User: I have a nanobody designed against L-rhamnose mutarotase from Halobacteria.

Target: MARIAFHLEIADGQREAYREAHEDVPEWLEEAYLDSDAGLETYSVFEQDGHVFGFMELEDPEAIEEVMETSDAQARWAEQMDGITVDDDSDQWMDEVYRMI

Starting design: EVQLVESGGGLVKPGGSLRLSCAASGFTISRNKMAWFRQAPGKEREFVSAISRFGATYYADSVKGRFTISRDNAKNSLYLQMNSLRAEDTAVYYCAATNSIFIRVTDPEYWDYWGQGTLVTVSS

Folding the sequences together gives this model.
């Protein structure tokens, strides 16, 4: 099982919009992730003070990366998030520096 | 300071092969998104190939099946194996890099770091 995490920033004044968008995440987006060959076991998104952390546990990071970068579902979701998150320079993969279990 | 240095360009006959290299410093290739772009005289820079942090690969339609992107993490180097070369592959080839996740890989404006380029000429 691989664990991967990313960070991004929410645009000024858009924290409520970001949280509201995640209250009803569309099934077509969730299906794109779950139907992939990635073996996605969990995906959680955390927010504090305009900072977002996404965490996934899965079998194949390459497969989920393809969903995130090429799927029509992800592109459609990105349109709905336009103006809510800061530009692409804020989104980065993070390193895992510790694992207890 | 990030530096990307391309090498391996040269003159080759149609149908030939060439391998480009990009040595990175100040930037960890294995942890980030890397790409090759090319620019022919009088044309705009166009996407050739990319490899993402976890190994997902992408190719322009014009090069699929002929070009192969790869990297060597131990040497912190990116490669482009070019087979079955054609006259229309003649261009300056650029290595590019970004640590951003959510970008359109084919769009040059989303890539943060660029090399100086290496010339590939495919001619009889």
């Amino acid at each position: 099982m691989a664990r991967i995490a990313f960070h991004l920033e929410i645009a000024d004044g858009q924290r409520e919009a970001y949280r509201e968008a995640h209250e009803d995440v569309p099934e077509w987006l969730e299906e794109a992730y779950l139907d992939s060959d990635a073996g996605l076991e969990t995906y959680s998104v955390f927010e504090q003070d305009g900072h977002v952390f996404g965490f996934m546990e899965l079998e194949d990071p390459e497969a989920i990366e393809e969903v995130m970068e090429t799927s029509d579902a992800q592109a459609r979701w990105a349109e709905q998030m336009d103006g809510i998150t800061v530009d692409d320079d804020s989104d980065q993969w993070m390193d895992e520096v510790y694992r207890m279990i | 300071e990030v530096q990307l240095v391309e090498s391996g360009g040269g003159l080759v006959k149609p149908g030939g092969s060439l391998r480009l290299s990009c040595a990175a410093s100040g930037f960890t290739i294995s942890r980030n998104k890397m790409a090759w772009f090319r620019q022919a005289p009088g044309k705009e820079r166009e996407f050739v190939s990319a490899i993402s942090r976890f190994g997902a690969t992408y190719y322009a339609d014009s090069v699929k099946g002929r070009f192969t992107i790869s990297r060597d993490n131990a040497k912190n180097s990116l490669y482009l194996q070019m087979n079955s070369l054609r006259a229309e592959d003649t261009a300056v080839y650029y290595c590019a890099a970004t640590n951003s996740i959510f970008i359109r890989v084919t769009d040059p404006e989303y890539w943060d770091y660029w090399g100086q380029g290496t010339l590939v000429t495919v001619s009889s």

How does it sit on the target?

Expert: Numbering each chain sequentially, the binder's CDR2 lies against target E65 and E69, with binder F54 on a hydrophobic patch. In CDR3, I101 and F102 gather around target F6. In CDR1, R31 and K33 form salt bridges with target D95 and E69, respectively. All structures and outcomes here are computed predictions, untested by experiment.

User: I'm considering ordering G55Y. Does it bind better or worse than the starting design?

Expert: Far worse, by prediction. In CDR2, G55 makes a backbone hydrogen bond to target E65. The variant cannot be placed reliably, perhaps because tyrosine is too bulky for such a close approach.

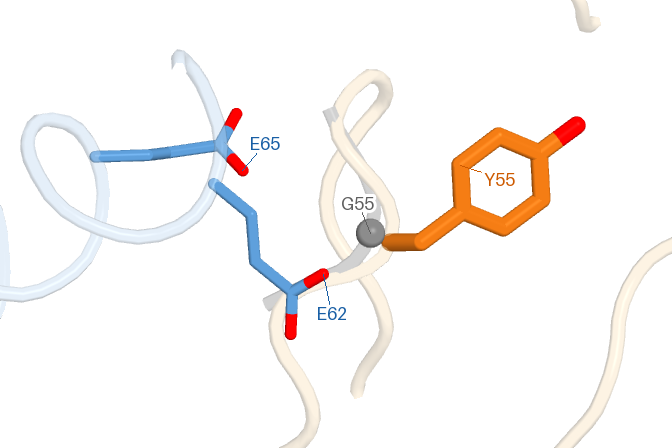
G55Y laid onto the earlier design's pose, with the old residue gray, the new one orange and target E62 and E65 blue. The close-ups each come from a single predicted structure, whose polar contacts are dashed; a bond that most other predictions lack is treated as absent in the text.

User: Verdict on G55P with D112N?

Expert: Predicted to be strongly detrimental. No dependable binding arrangement emerges. D112N removes a CDR3 negative charge near target D89, but proline lacks glycine's backbone NH and may disrupt the bond to target E65. Their effects cannot be separated.

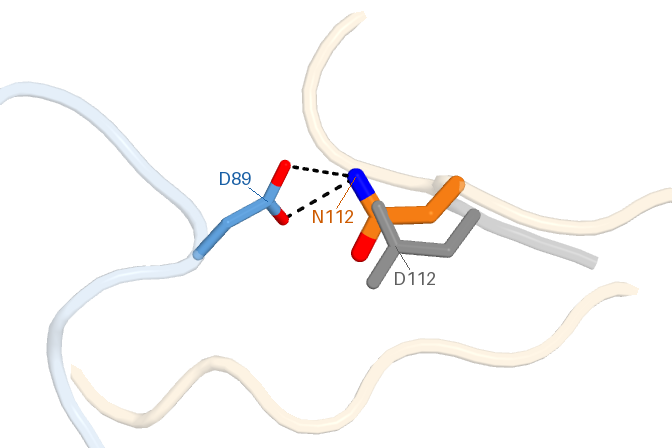
D112N beside target D89.

User: True or false: with S52D and I101T, the binder no longer binds as well.

Expert: True; predicted binding falls sharply, and the pose is uncertain. Binder S52 hydrogen-bonds to target E69, which aspartate could repel. Binder I101 rests against target F6 and W93, where threonine would offer less hydrophobic surface.

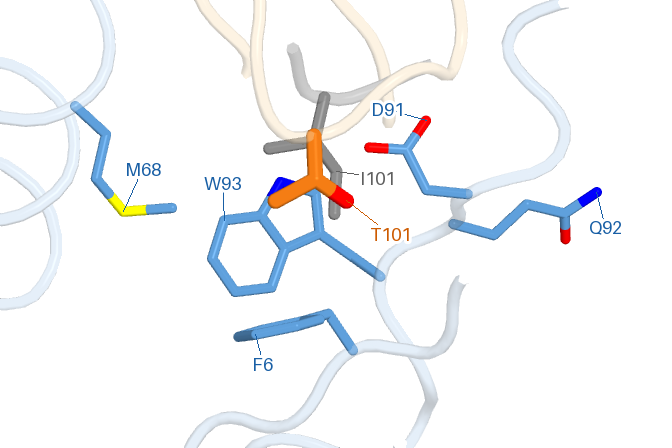
I101T among target F6, M68 and W93.

User: Would you expect R53L with I101Y to destabilise the complex?

Expert: Yes, severe destabilisation is predicted. Leucine cannot keep binder R53's salt bridge to target D95, and tyrosine may overcrowd isoleucine's place beside target F6. Without a trustworthy structure, both explanations are inferences.

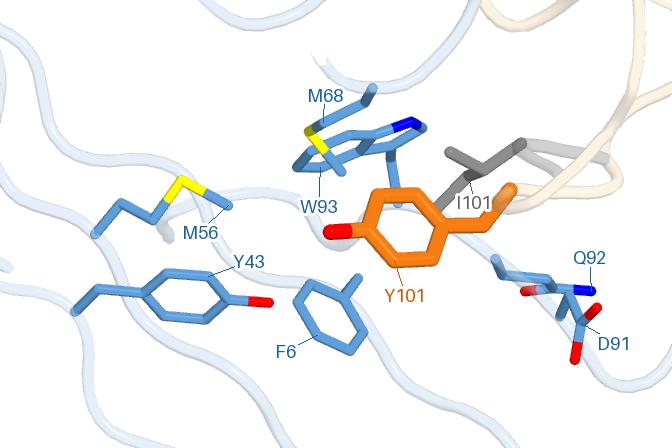
I101Y among target F6, Y43, M68 and W93.

User: Should F54N with Y58F count as a gain-of-binding design?

Expert: No, a large loss is predicted, with no clear placement. Asparagine would give up binder F54's aromatic packing against target I4, P61 and W93. Y58F removes the hydroxyl that bonds to target E69. Either could contribute.

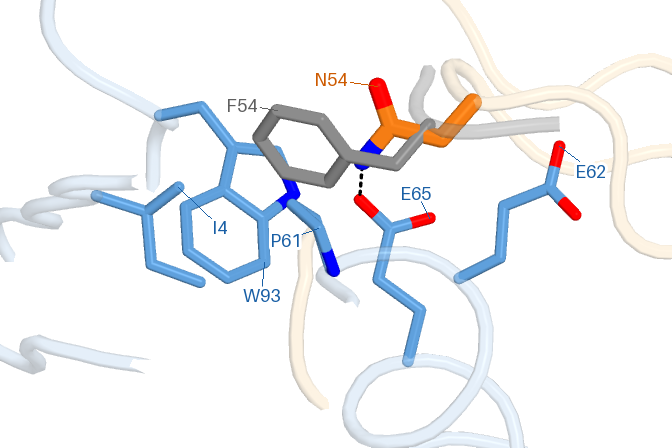
F54N facing target I4, P61 and W93.

User: Would Y58H outcompete the starting design?

Expert: Yes, the predictions suggest so. This CDR2 histidine stays against target T70 but loses tyrosine's contacts with E69, while binder S100 gains a hydrogen bond to target D89. These changes don't clearly explain the improvement. Y58H carries forward as the best design so far.

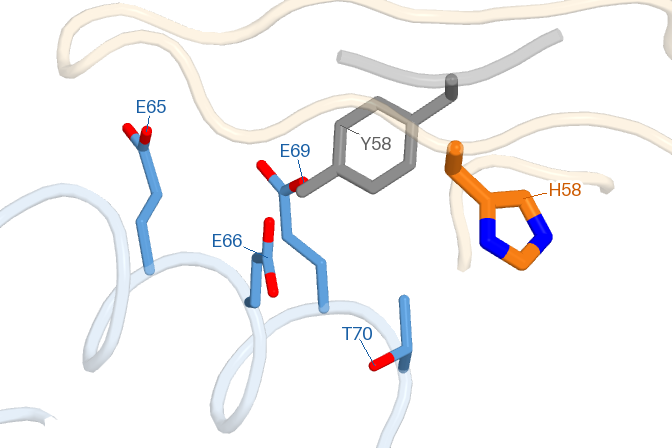
Y58H near target E69 and T70.

User: Before I order R31K with F102H, is it better or worse than the best design so far?

Expert: Neither; predicted binding is about the same. Binder K31 preserves the salt bridge to target D95. Binder H102 still lies against target F6 and M68, losing L8 but adding a hydrogen bond to D91. Retaining a charge and a ring may suffice. Neither substitution is kept.

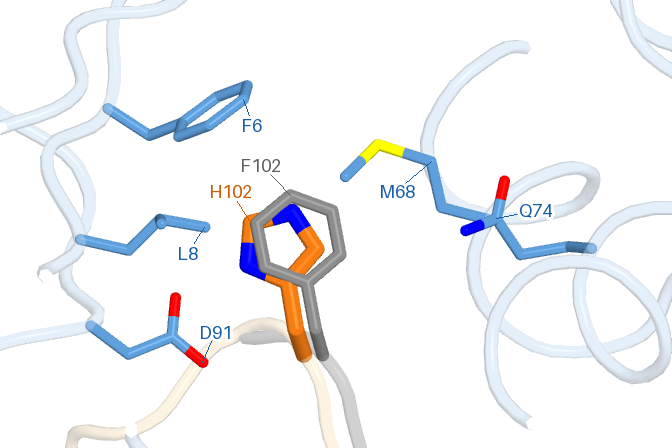
F102H among target F6, L8, M68 and D91.

User: Your verdict on F54L with F102E?

Expert: Highly detrimental in the predictions, which leave the pose unresolved. Both binder positions lose aromatic rings. Leucine may cover target I4 and W93 less fully, while glutamate would bring negative charge to a hydrophobic patch beside target D91.

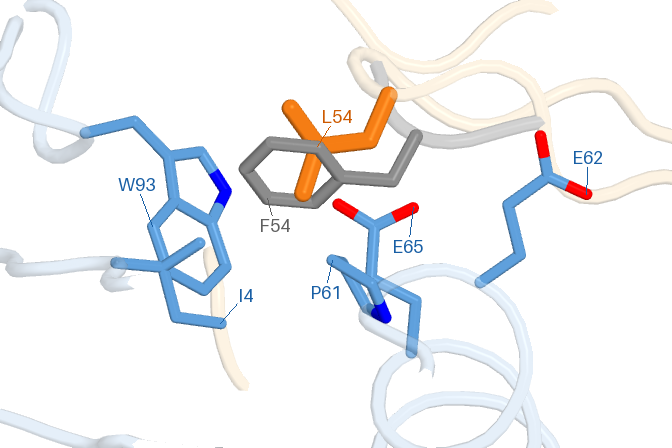
F54L beside target I4, P61 and W93.

User: True or false: R53H weakens binding.

Expert: False; it is predicted to bind about as well. Histidine retains the backbone bond to target E65 and the packing against W93. The lost salt bridge to target D95 appears dispensable here, though the binder keeps R53.

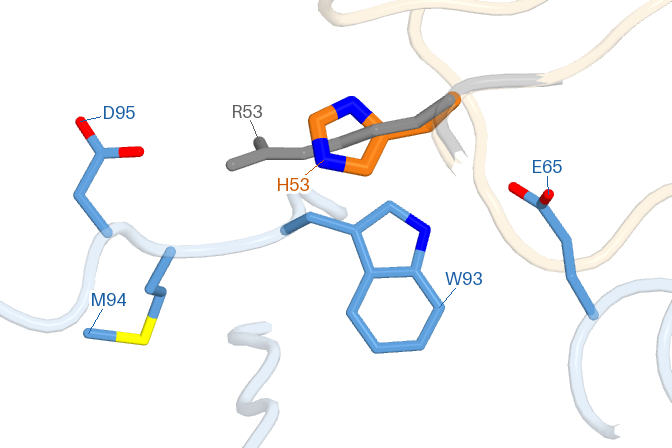
R53H with target E65, W93 and D95.

User: Would F54D with G55H destabilise the complex?

Expert: Yes, it is expected to be far less stable, and no reliable pose emerges. Aspartate replaces a hydrophobic binder ring with negative charge near target E65, and histidine may crowd glycine's approach to that same residue.

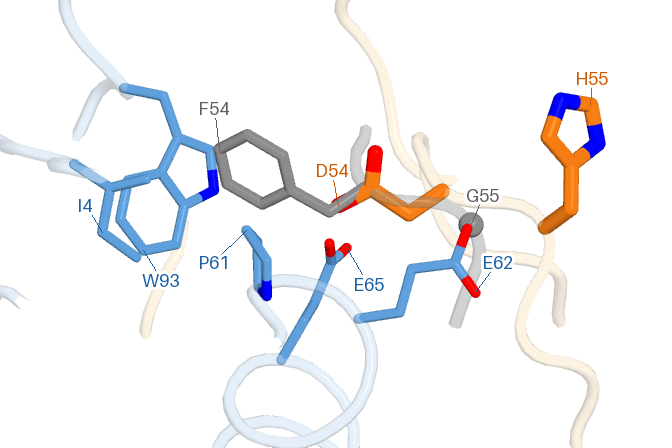
F54D and G55H near target I4, E62, E65 and W93.

User: Is K33F a gain-of-binding substitution?

Expert: No, predicted binding drops steeply. Phenylalanine touches target E69 but cannot form lysine's salt bridge, suggesting that charge matters at this CDR1 position. Binder H58 also loses contact with target T70, and binder S100 its bond to target D89.

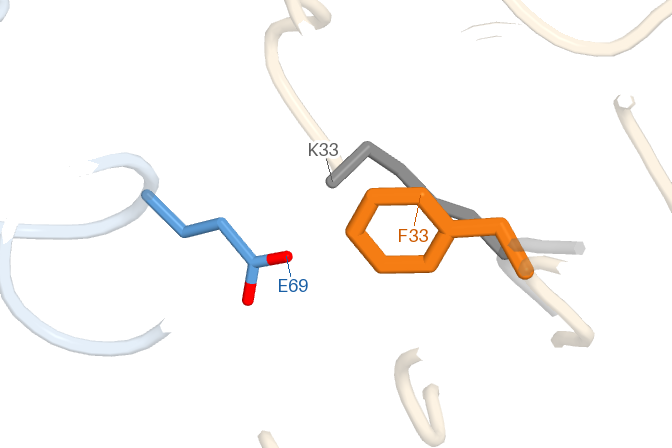
K33F beside target E69.

User: Would S52R with G55L outcompete the best design so far?

Expert: No, it is predicted to lose badly, with no convincing placement. Binder S52 and G55 both nestle against target E65. Arginine complements the acidic surface in charge, but these larger side chains probably lack room.

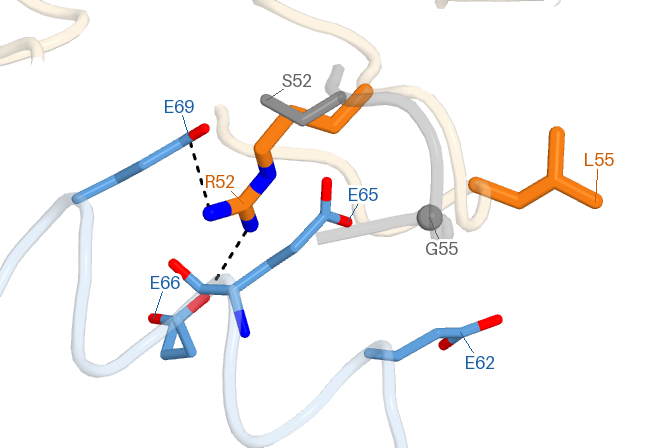
S52R and G55L facing target E62, E65, E66 and E69.

User: If I order S100N with D112K, should I expect better or worse binding?

Expert: Better; predicted binding improves. Binder D112 faces a like charge in target D89, whereas K112 forms salt bridges with target D87 and D89 and bonds to D88's backbone. Binder N100 gives up serine's hydrogen bonds to target D89 and D91, while binder R31 and N32 now engage D91. Charge reversal is a plausible cause, though it isn't isolated. Both substitutions carry forward alongside Y58H.

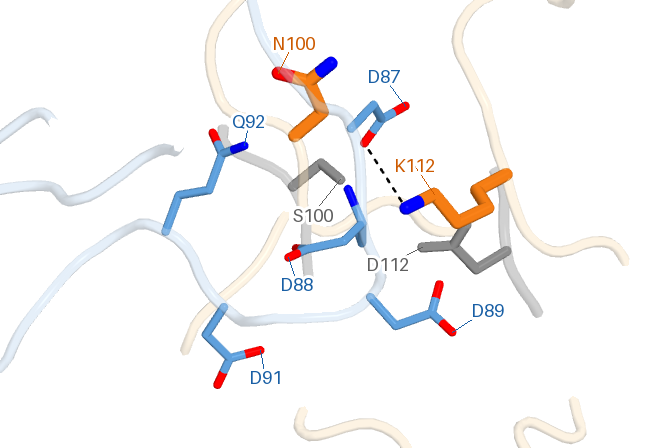
D112K and S100N along target D87, D88, D89, D91 and Q92.

User: Verdict on R53Q?

Expert: Detrimental, as modelled. Glutamine keeps the contacts with target E65 and W93 but loses the D95 salt bridge, and binder R31 and N32 release target D91. Histidine loses that bridge harmlessly in the earlier background, so the bridge alone may not explain this.

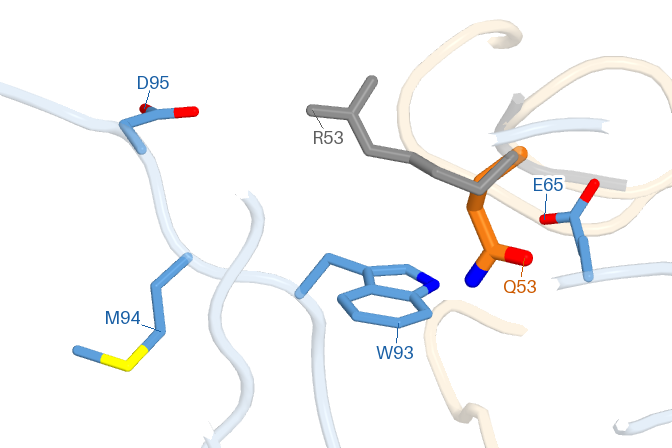
R53Q with target E65, W93 and D95.

User: True or false: G55A with Y110K binds less well than the best design so far.

Expert: False; it is predicted to bind better. Binder A55 loses glycine's backbone bond and only grazes target E62 and E65. CDR3 position 110 has no steady contact before or after. Elsewhere, binder R104 gains a salt bridge to target D72, and binder V105 a backbone bond to target E69. The benefit may be indirect, through loop positioning or added positive charge. Both substitutions are kept.

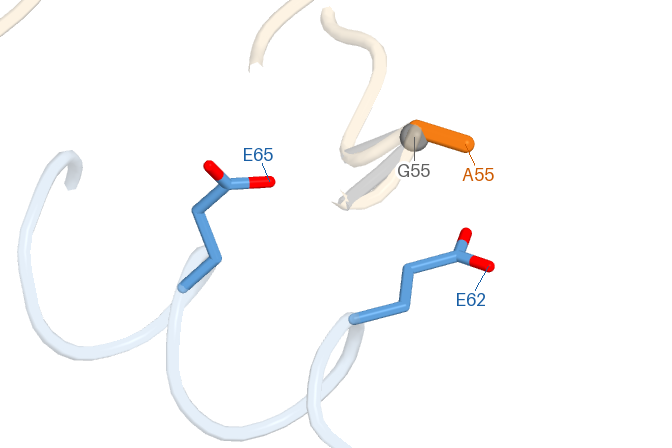
G55A beside target E62 and E65.

User: Do you expect K33E with F54Y to destabilise the complex?

Expert: Yes, it is predicted to be less stable. Binder E33 trades the salt bridge for likely repulsion from target E65 and E69. Binder Y54 retains phenylalanine's contacts, so the charge reversal is the likelier cause, although neither substitution appears alone.

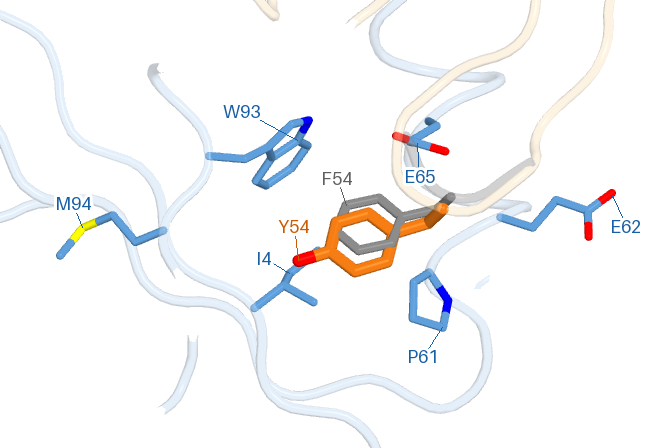
F54Y against target I4, P61, E65 and W93.

User: Should N99Q with K112S be considered a gain in binding?

Expert: No, it loses predicted binding. Binder S112 merely brushes target D89, giving up the salt bridges to D87 and D89. In CDR3, Q99 bonds to the backbone of target D89 instead of D88 and S90. Either change could matter.

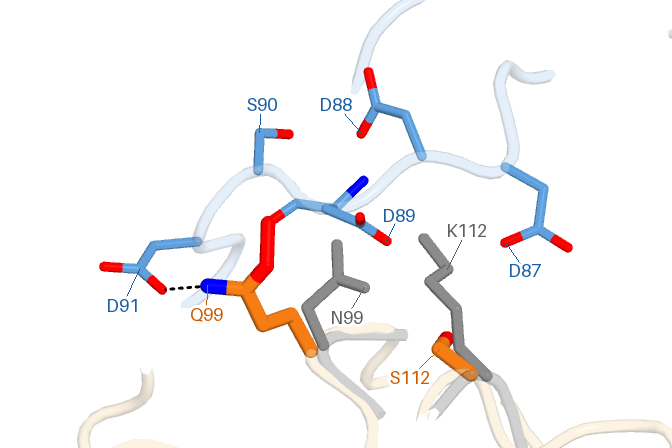
N99Q and K112S along target D87, D88, D89, S90 and D91.

User: Which design is best overall?

Expert: The one carrying G55A, Y58H, S100N, Y110K and D112K. It is predicted to bind far better than the start, with a confidently modelled interface.

Final design: EVQLVESGGGLVKPGGSLRLSCAASGFTISRNKMAWFRQAPGKEREFVSAISRFAATHYADSVKGRFTISRDNAKNSLYLQMNSLRAEDTAVYYCAATNNIFIRVTDPEKWKYWGQGTLVTVSS

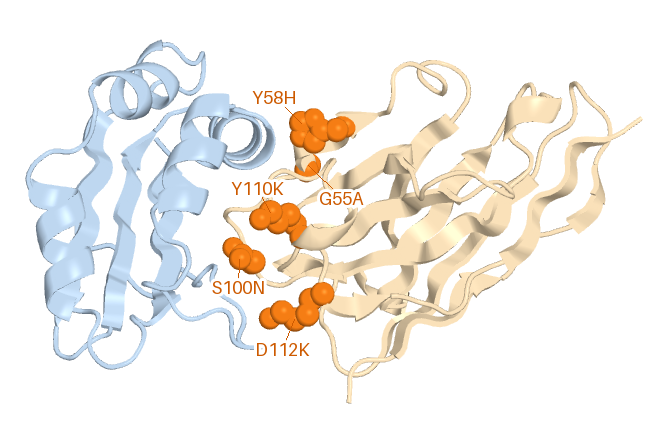
The final complex, with the target pale blue, the binder pale orange and side chains differing from the start as orange spheres.

User: What does this target want from a binder?

Expert: The predictions favor hydrophobic anchors surrounded by positive charge. Binder F54 covers target I4, P61 and W93, while binder I101 and F102 meet target F6 and M68. An aromatic ring appears to suit 54, isoleucine 101, and a ring 102, where histidine is tolerated alongside R31K.

Around these, they favor basic binder residues: 31 facing target D91 and D95, 33 facing E69, 104 facing D72, and 112 facing D87 and D89. In CDR2, they favor small residues at 52 and 55, histidine over tyrosine at 58, and arginine or possibly histidine at 53.

They argue against bulk at binder positions 52 and 55, proline at 55, acidic residues at the hydrophobic anchors, and removing the positive charge at 33 or 112. Much of this rests on paired substitutions, so individual preferences remain inferences.